User: The target is the acetolactate synthase small subunit C-terminal domain-containing protein from Leeuwenhoekiella.

Target sequence: MRAQLQLTEAKNSFQQEALVRCLNRIMEVRILDCNLKKRILFVEFTGPKVFQKIQKEIERLGLAIGEKKILPDPFALTTSSADSLKTSQA

Starting nanobody, numbered sequentially along the chain: QVQLVESGGGSVQAGGSLRLSCAASGNVRSLDAMGWFRQGPGKEREGVASIRLSSGSPYYTDSVKGRFTISQDNAKNTIYLQMNSLKPEDTAMYFCAGRGVIRLGGSYGTITLYWGRGTQVTVSS

Folding the sequences together gives this model.
């Protein structure tokens, strides 16, 4: 699954670096593009629970989330048990 | 396709150590990360540790940081999890995972996770 998120503009480079570090901790997430000066985050992830985790990390870092666009996977299905294996940072 | 085979699980007393291994075979060049997940009794499966295969950069969940160490042997397509100072709370089925990325043109791709069958770790008090 893929999502494009509109975020608040970063006030300093620390916010973008922190977001990238936090998302890179999550194996089910791949950053496709991150430019907080343009208020863009584009991510690939395995399922809806992982997307909730992405949103929680963004909000924990003090960034507001505006428009969200969920994009379909162009190759329909990943072959995995990922639906039972979504990582929770709780 | 990628196959993942775990080994090294077993029973140990609290405070003891175990070392898990996961060997990858098949289209291993498609993998950019490998890691460990666990599922304890009555709990959801959670990430434990992962490693980026190109850089060797490790990542850990907070509950195991300082006690567990993930490492790799690139020549053998194998990762390890050294588990020290084991606690009863570490009792779980441990699963190896591999992350494959298939490029769709340009910088975009699709994520695929491959899973092992799991190996049981039991820590008695």
């Amino acid at each position: 699954m893929r999502a494009q998120l509109q975020l608040t503009e970063a006030k300093n480079s620390f916010q973008q670096e922190a977001l990238v570090r936090c998302l890179n901790r999550i194996m089910e997430v791949r950053i496709l593009d991150c430019n907080l000066k343009k208020r863009i985050l584009f991510v690939e992830f395995t399922g809806p629970k992982v997307f909730q985790k992405i949103q929680k990390e963004i909000e924990r870092l003090g960034l507001a989330i505006g428009e969200k666009k969920i994009l379909p996977d162009p190759f329909a299905l990943t072959t995995s048990s990922a639906d039972s294996l979504k990582t929770s940072q709780a | 396709q990628v196959q993942l085979v775990e080994s090294g699980g077993g029973s140990v007393q609290a405070g003891g150590s175990l070392r898990l291994s996961c060997a990858a075979s098949g289209n291993v060049r498609s993998l950019d990360a490998m890691g460990w997940f666990r599922q304890g009794p009555g709990k959801e499966r959670e990430g434990v540790a992962s490693i980026r295969l190109s850089s060797g950069s490790p990542y850990y969940t907070d509950s195991v940081k300082g006690r567990f160490t993930i490492s790799q042997d690139n020549a053998k397509n194998t990762i390890y999890l050294q588990m020290n100072s084991l606690k009863p709370e570490d009792t779980a089925m441990y699963f190896c995972a591999g992350r494959g990325v298939i490029r769709l043109g340009g910088s975009y791709g699709t994520i695929t996770l491959y899973w092992g069958r799991g190996t049981q770790v039991t820590v008695s008090s």

Expert: All structures and binding effects here are computed, and none are measured.

User: Is binding impaired by the nanobody swaps S30->R, A33->R, S55->D and Y108->V?

Expert: Yes, predicted binding is impaired. Originally, binder S30 and S55 make no lasting contact, while A33 grazes target M27 and Y108 grazes target R2. The variant has no reliable pose, and no single swap can be blamed.

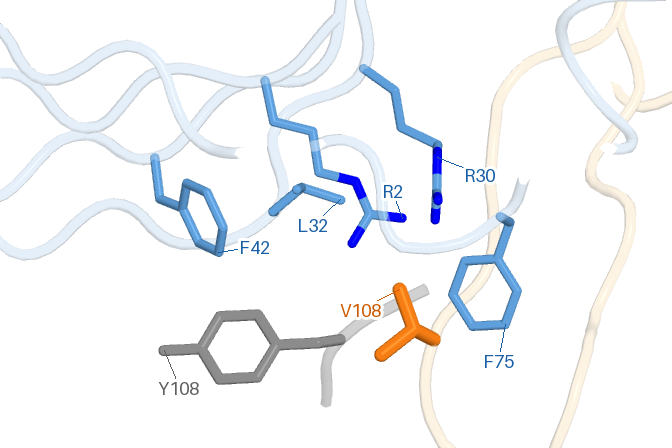
Y108->V near target R2, R30, L32 and F42, with the old side chain gray, the new orange and target residues blue. Only one of the repeated predictions is pictured each time, with dashes for its possible hydrogen bonds; some don't hold up in repeat predictions, and the text doesn't count them.

User: Would I111->F strengthen the binder's grip?

Expert: No, predicted binding stays roughly where it is. In CDR3, I111 rests against target E28, V29, R30, E44 and T46. The ring's placement is uncertain, and the starting design stays.

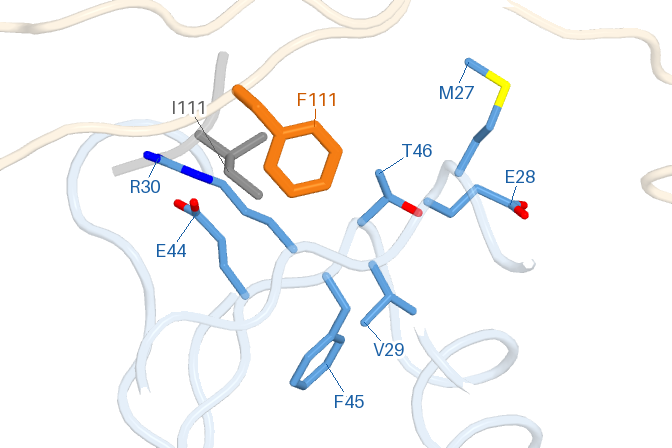
I111->F beside target E28, R30, E44 and T46.

User: Does G35->T make a better or worse binder?

Expert: A worse one, by prediction. G35 in CDR1 brushes target M27. Threonine may crowd that spot, though no dependable pose confirms it.

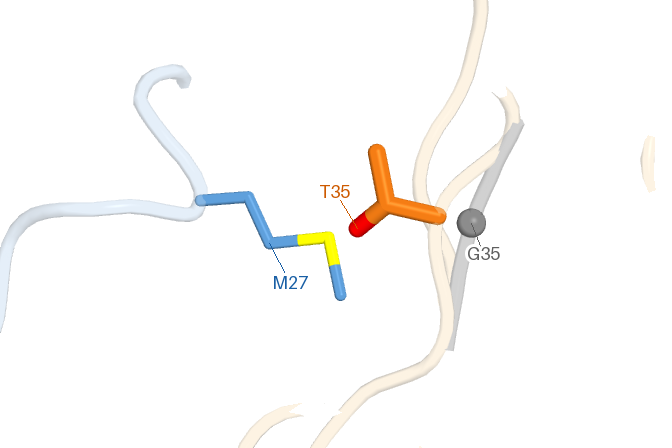
G35->T near target M27, overlaid on the earlier pose.

User: Tell me whether A33->R, R52->F, L104->D and I111->F leave binding better or worse.

Expert: Far better, as modelled, making this the best design so far. Binder R33 lies against target M27, which alanine only grazes, and hydrogen-bonds to the target's N24 backbone. F52 rests on N24, giving up R52's bond to that backbone. D104 loses leucine's contacts with target P74 and F75. F111 meets target E28, E44, F45 and T46, and binder R99 no longer leans on M27.

Arginine's reach may let position 33 take over the backbone bond. Still, the credit is shared: I111->F alone changes little, and A33->R also appears in a weaker combination.

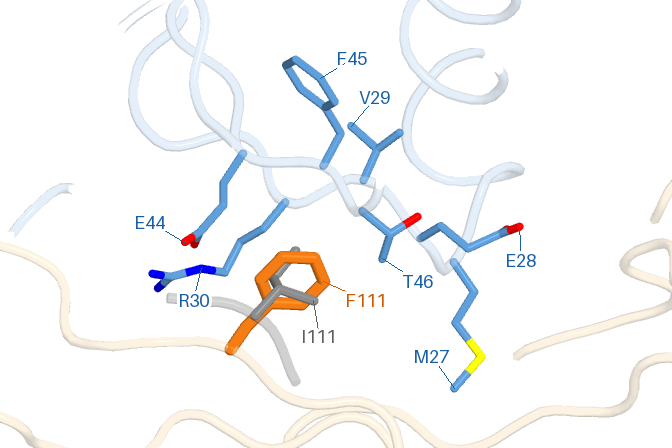
I111->F among target E28, E44, F45 and T46.

User: If A97->Y is added to that design, does binding suffer?

Expert: Yes, predicted binding suffers badly. A97 in CDR3 sits against target M27. Tyrosine plausibly needs too much room, but its pose is unresolved.

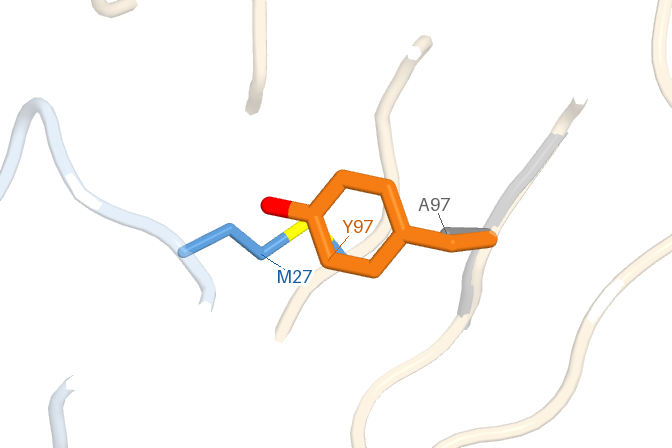
A97->Y near target M27, overlaid on the earlier pose.

User: Is binding impaired by V101->L, Y108->D, G109->I and L113->Y?

Expert: Yes, severely, in the prediction. In the best design so far, V101 touches target R30 and L113 touches target E28. Y108 covers target L32 and F42, while the backbones of Y108 and G109 hydrogen-bond to target R30 and R2, respectively. Replacing a ring with a charge and restricting a flexible glycine could disturb this CDR3 stretch, though the new contacts are unknown.

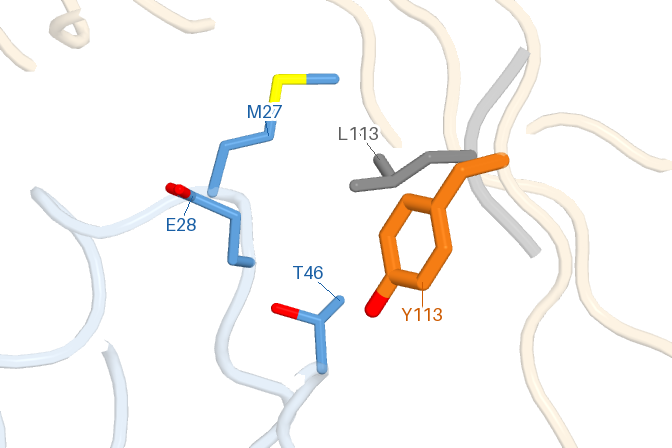
L113->Y near target M27, E28 and T46, overlaid on the earlier pose.

User: Would M34->Y, F52->L, F111->S and L113->A strengthen the grip?

Expert: No, the predicted grip weakens sharply. M34 only skims target M27, but the other swaps shrink side chains resting on target N24, E28 and the E44 to T46 stretch. Lost contact area could matter, though no trustworthy pose emerges.

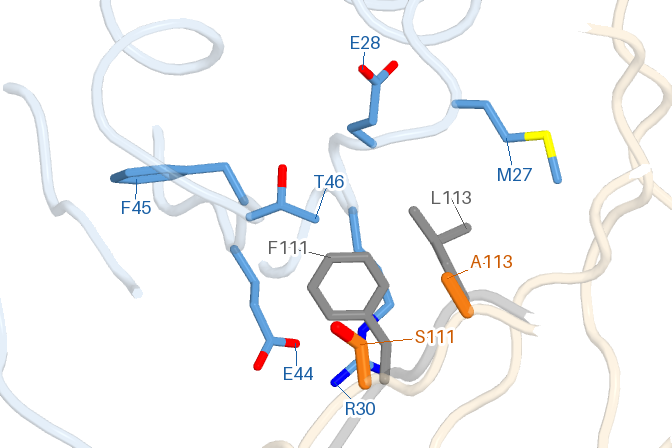
F111->S and L113->A near target E28, E44, F45 and T46, overlaid on the earlier pose.

User: Does L113->V alone make a better or worse binder?

Expert: A much worse one, computationally. Leucine rests on target E28, and shorter, branched valine may reach it poorly. The pose is uncertain, but this swap isolates position 113 as sensitive.

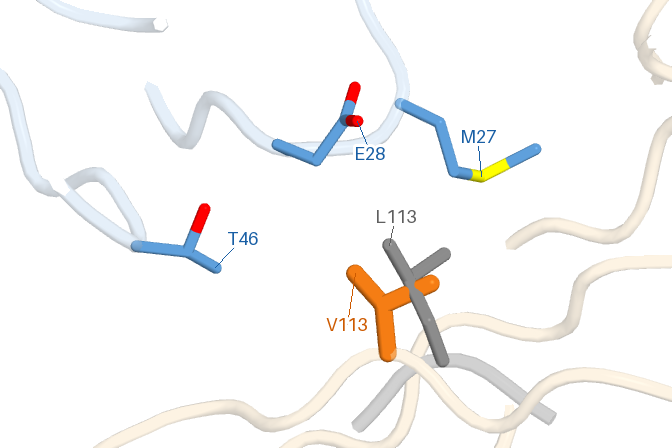
L113->V beside target M27, E28 and T46.

User: Tell me whether T110->K leaves binding better or worse than the best design so far.

Expert: Neither; predicted binding looks about equal. Threonine grazes target E44, whereas lysine lies against target F75, perhaps through its long hydrocarbon stem. The swap is not kept.

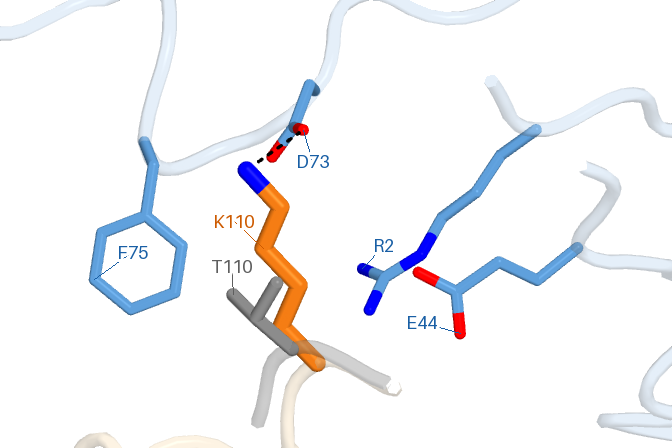
T110->K near target E44 and F75, with the old binder overlaid on the new pose.

User: With A97->F, would binding suffer?

Expert: Yes, it is predicted to suffer greatly. Alanine's contact with target M27 gives way to an unsettled pose. Phenylalanine lacks tyrosine's hydroxyl yet also fares badly, suggesting that ring bulk is the problem.

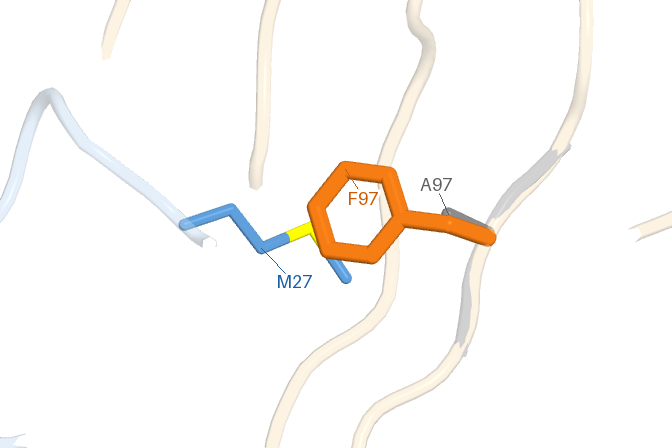
A97->F near target M27, overlaid on the earlier pose.

User: Is binding impaired by S50->Q, Y59->W, R99->K and T110->F?

Expert: Yes, modelled binding is heavily impaired. S50 adjoins target M27, and T110 skims target E44. Y59 lies along target R21, N24 and R25, hydrogen-bonding to N24. R99 bonds to the target backbone at M27 and V29, which lysine might bridge less well than arginine's broad tip. Without a credible pose, the cause remains open.

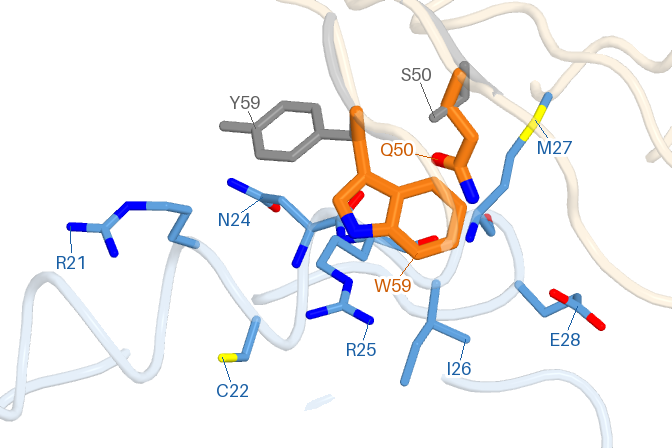
Y59->W and S50->Q near target R21, N24, R25 and M27, overlaid on the earlier pose.

User: Would G35->M, Y59->H, A97->Y and Y108->W strengthen the grip?

Expert: No, the computed grip is far weaker, with no clear pose. G35 and A97 both gain bulk beside target M27, while the tyrosines facing target N24 and L32 are replaced. A97->Y is harmful alone, so this says little about the others.

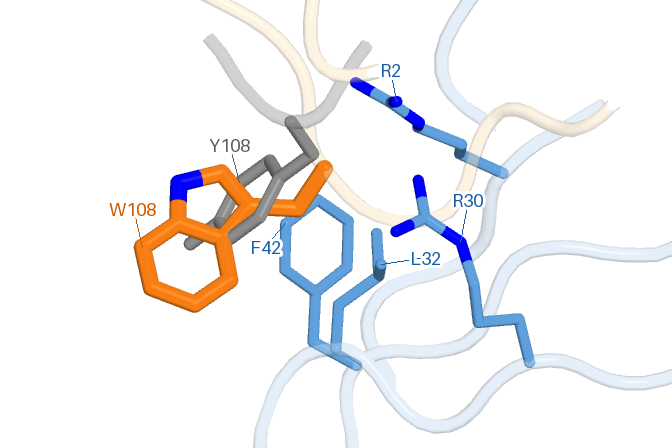
Y108->W near target R30, L32 and F42, overlaid on the earlier pose.

User: Do R33->Q, M34->W, F111->N and L113->Y make a better or worse binder?

Expert: A far worse one, as predicted. The swaps remove the arginine bonded to target N24, enlarge a residue beside target M27 and alter hydrophobic contacts with target E28. Any might contribute, since the variant cannot be placed reliably.

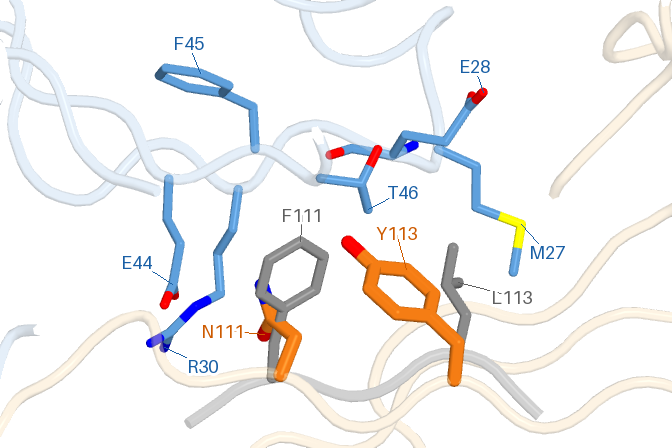
F111->N and L113->Y near target E28, E44 and T46, overlaid on the earlier pose.

User: Tell me whether G35->S, Y59->I, G98->E and G109->R leave binding better or worse.

Expert: Much worse, in the model. G35 and G98 brush target M27, G109's backbone bonds to target R2, and Y59 bonds to target N24. Side chains may fit poorly at these glycines, but the uncertain pose leaves that unproven.

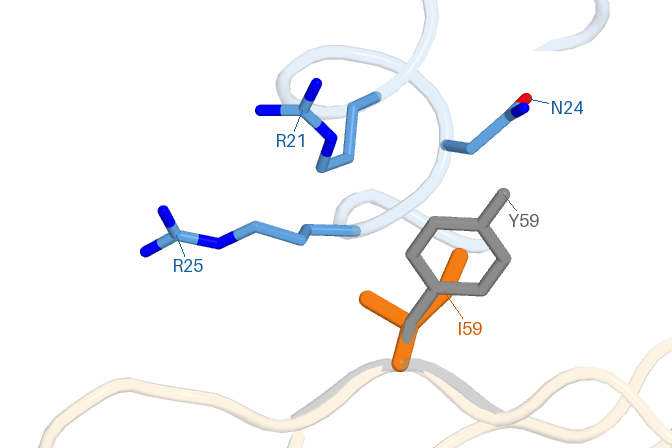
Y59->I near target R21, N24 and R25, overlaid on the earlier pose.

User: With R103->P, would binding suffer?

Expert: No, predicted binding improves greatly, giving a new best design so far. Neither residue holds a steady target contact. Elsewhere, binder D104 gains a salt bridge with target R2, and F111's backbone gains a hydrogen bond to target E44. Proline may stiffen CDR3 into a suitable shape, and removing a positive charge may help near the target's arginines.

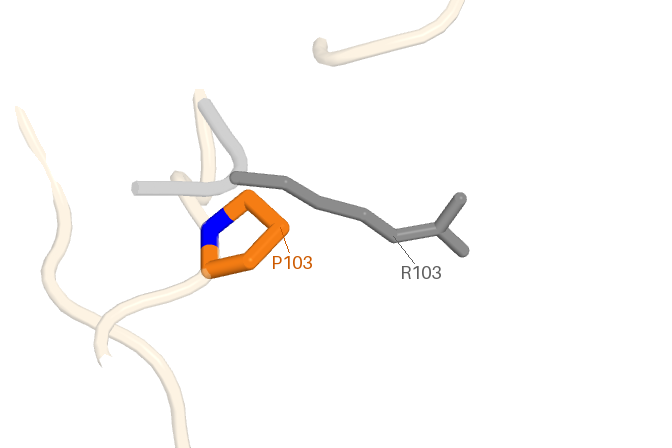
R103->P, with no target residue close enough to draw.

User: Is binding impaired by Y59->I alone in that design?

Expert: Yes, predicted binding drops steeply. Isoleucine still touches target N24 and R25, but loses the R21 contact and the hydrogen bond to N24. The new D104 and F111 bonds disappear too, suggesting that this CDR2 tyrosine helps seat the whole binder.

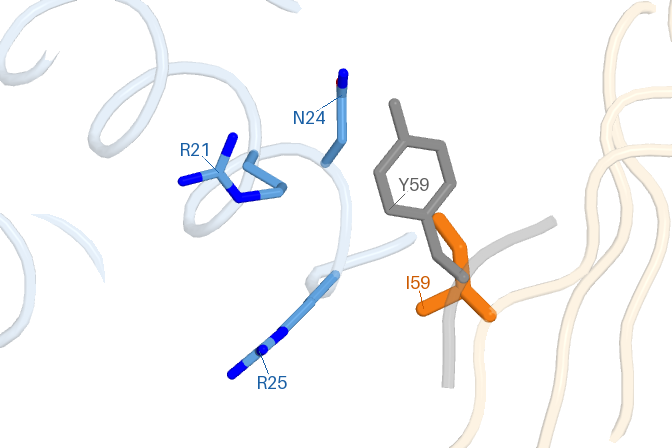
Y59->I beside target R21, N24 and R25.

User: Which design is best overall?

Expert: The one carrying A33->R, R52->F, R103->P, L104->D and I111->F. It is predicted to bind far better than the start, with moderate confidence in its interface.

Final sequence: QVQLVESGGGSVQAGGSLRLSCAASGNVRSLDRMGWFRQGPGKEREGVASIFLSSGSPYYTDSVKGRFTISQDNAKNTIYLQMNSLKPEDTAMYFCAGRGVIPDGGSYGTFTLYWGRGTQVTVSS

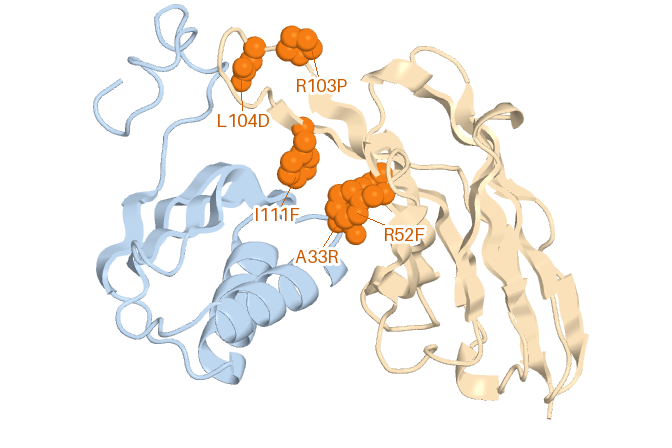
The final complex, with the target pale blue, the binder pale orange and changed side chains as orange spheres.

User: What does this target want from a binder?

Expert: Around target M27, the predictions favor small binder residues at 35 and 97, with R33 and R99 reaching the target backbone. Along the helix bearing target R21, N24 and R25, they favor Y59's ring and hydroxyl. The best design also has F52 against N24, and framework D62 and E44 pairing with target R25 and K49, though none is tested alone.

In CDR3, they favor leucine at 113 against target E28, a sizeable hydrophobic residue at 111, and proline at 103, accompanied by D104 pairing with target R2. Y108 and G109 supply backbone bonds, while position 110 tolerates lysine. The clearest swaps to avoid are rings at 97, threonine at 35, valine at 113 and isoleucine at 59.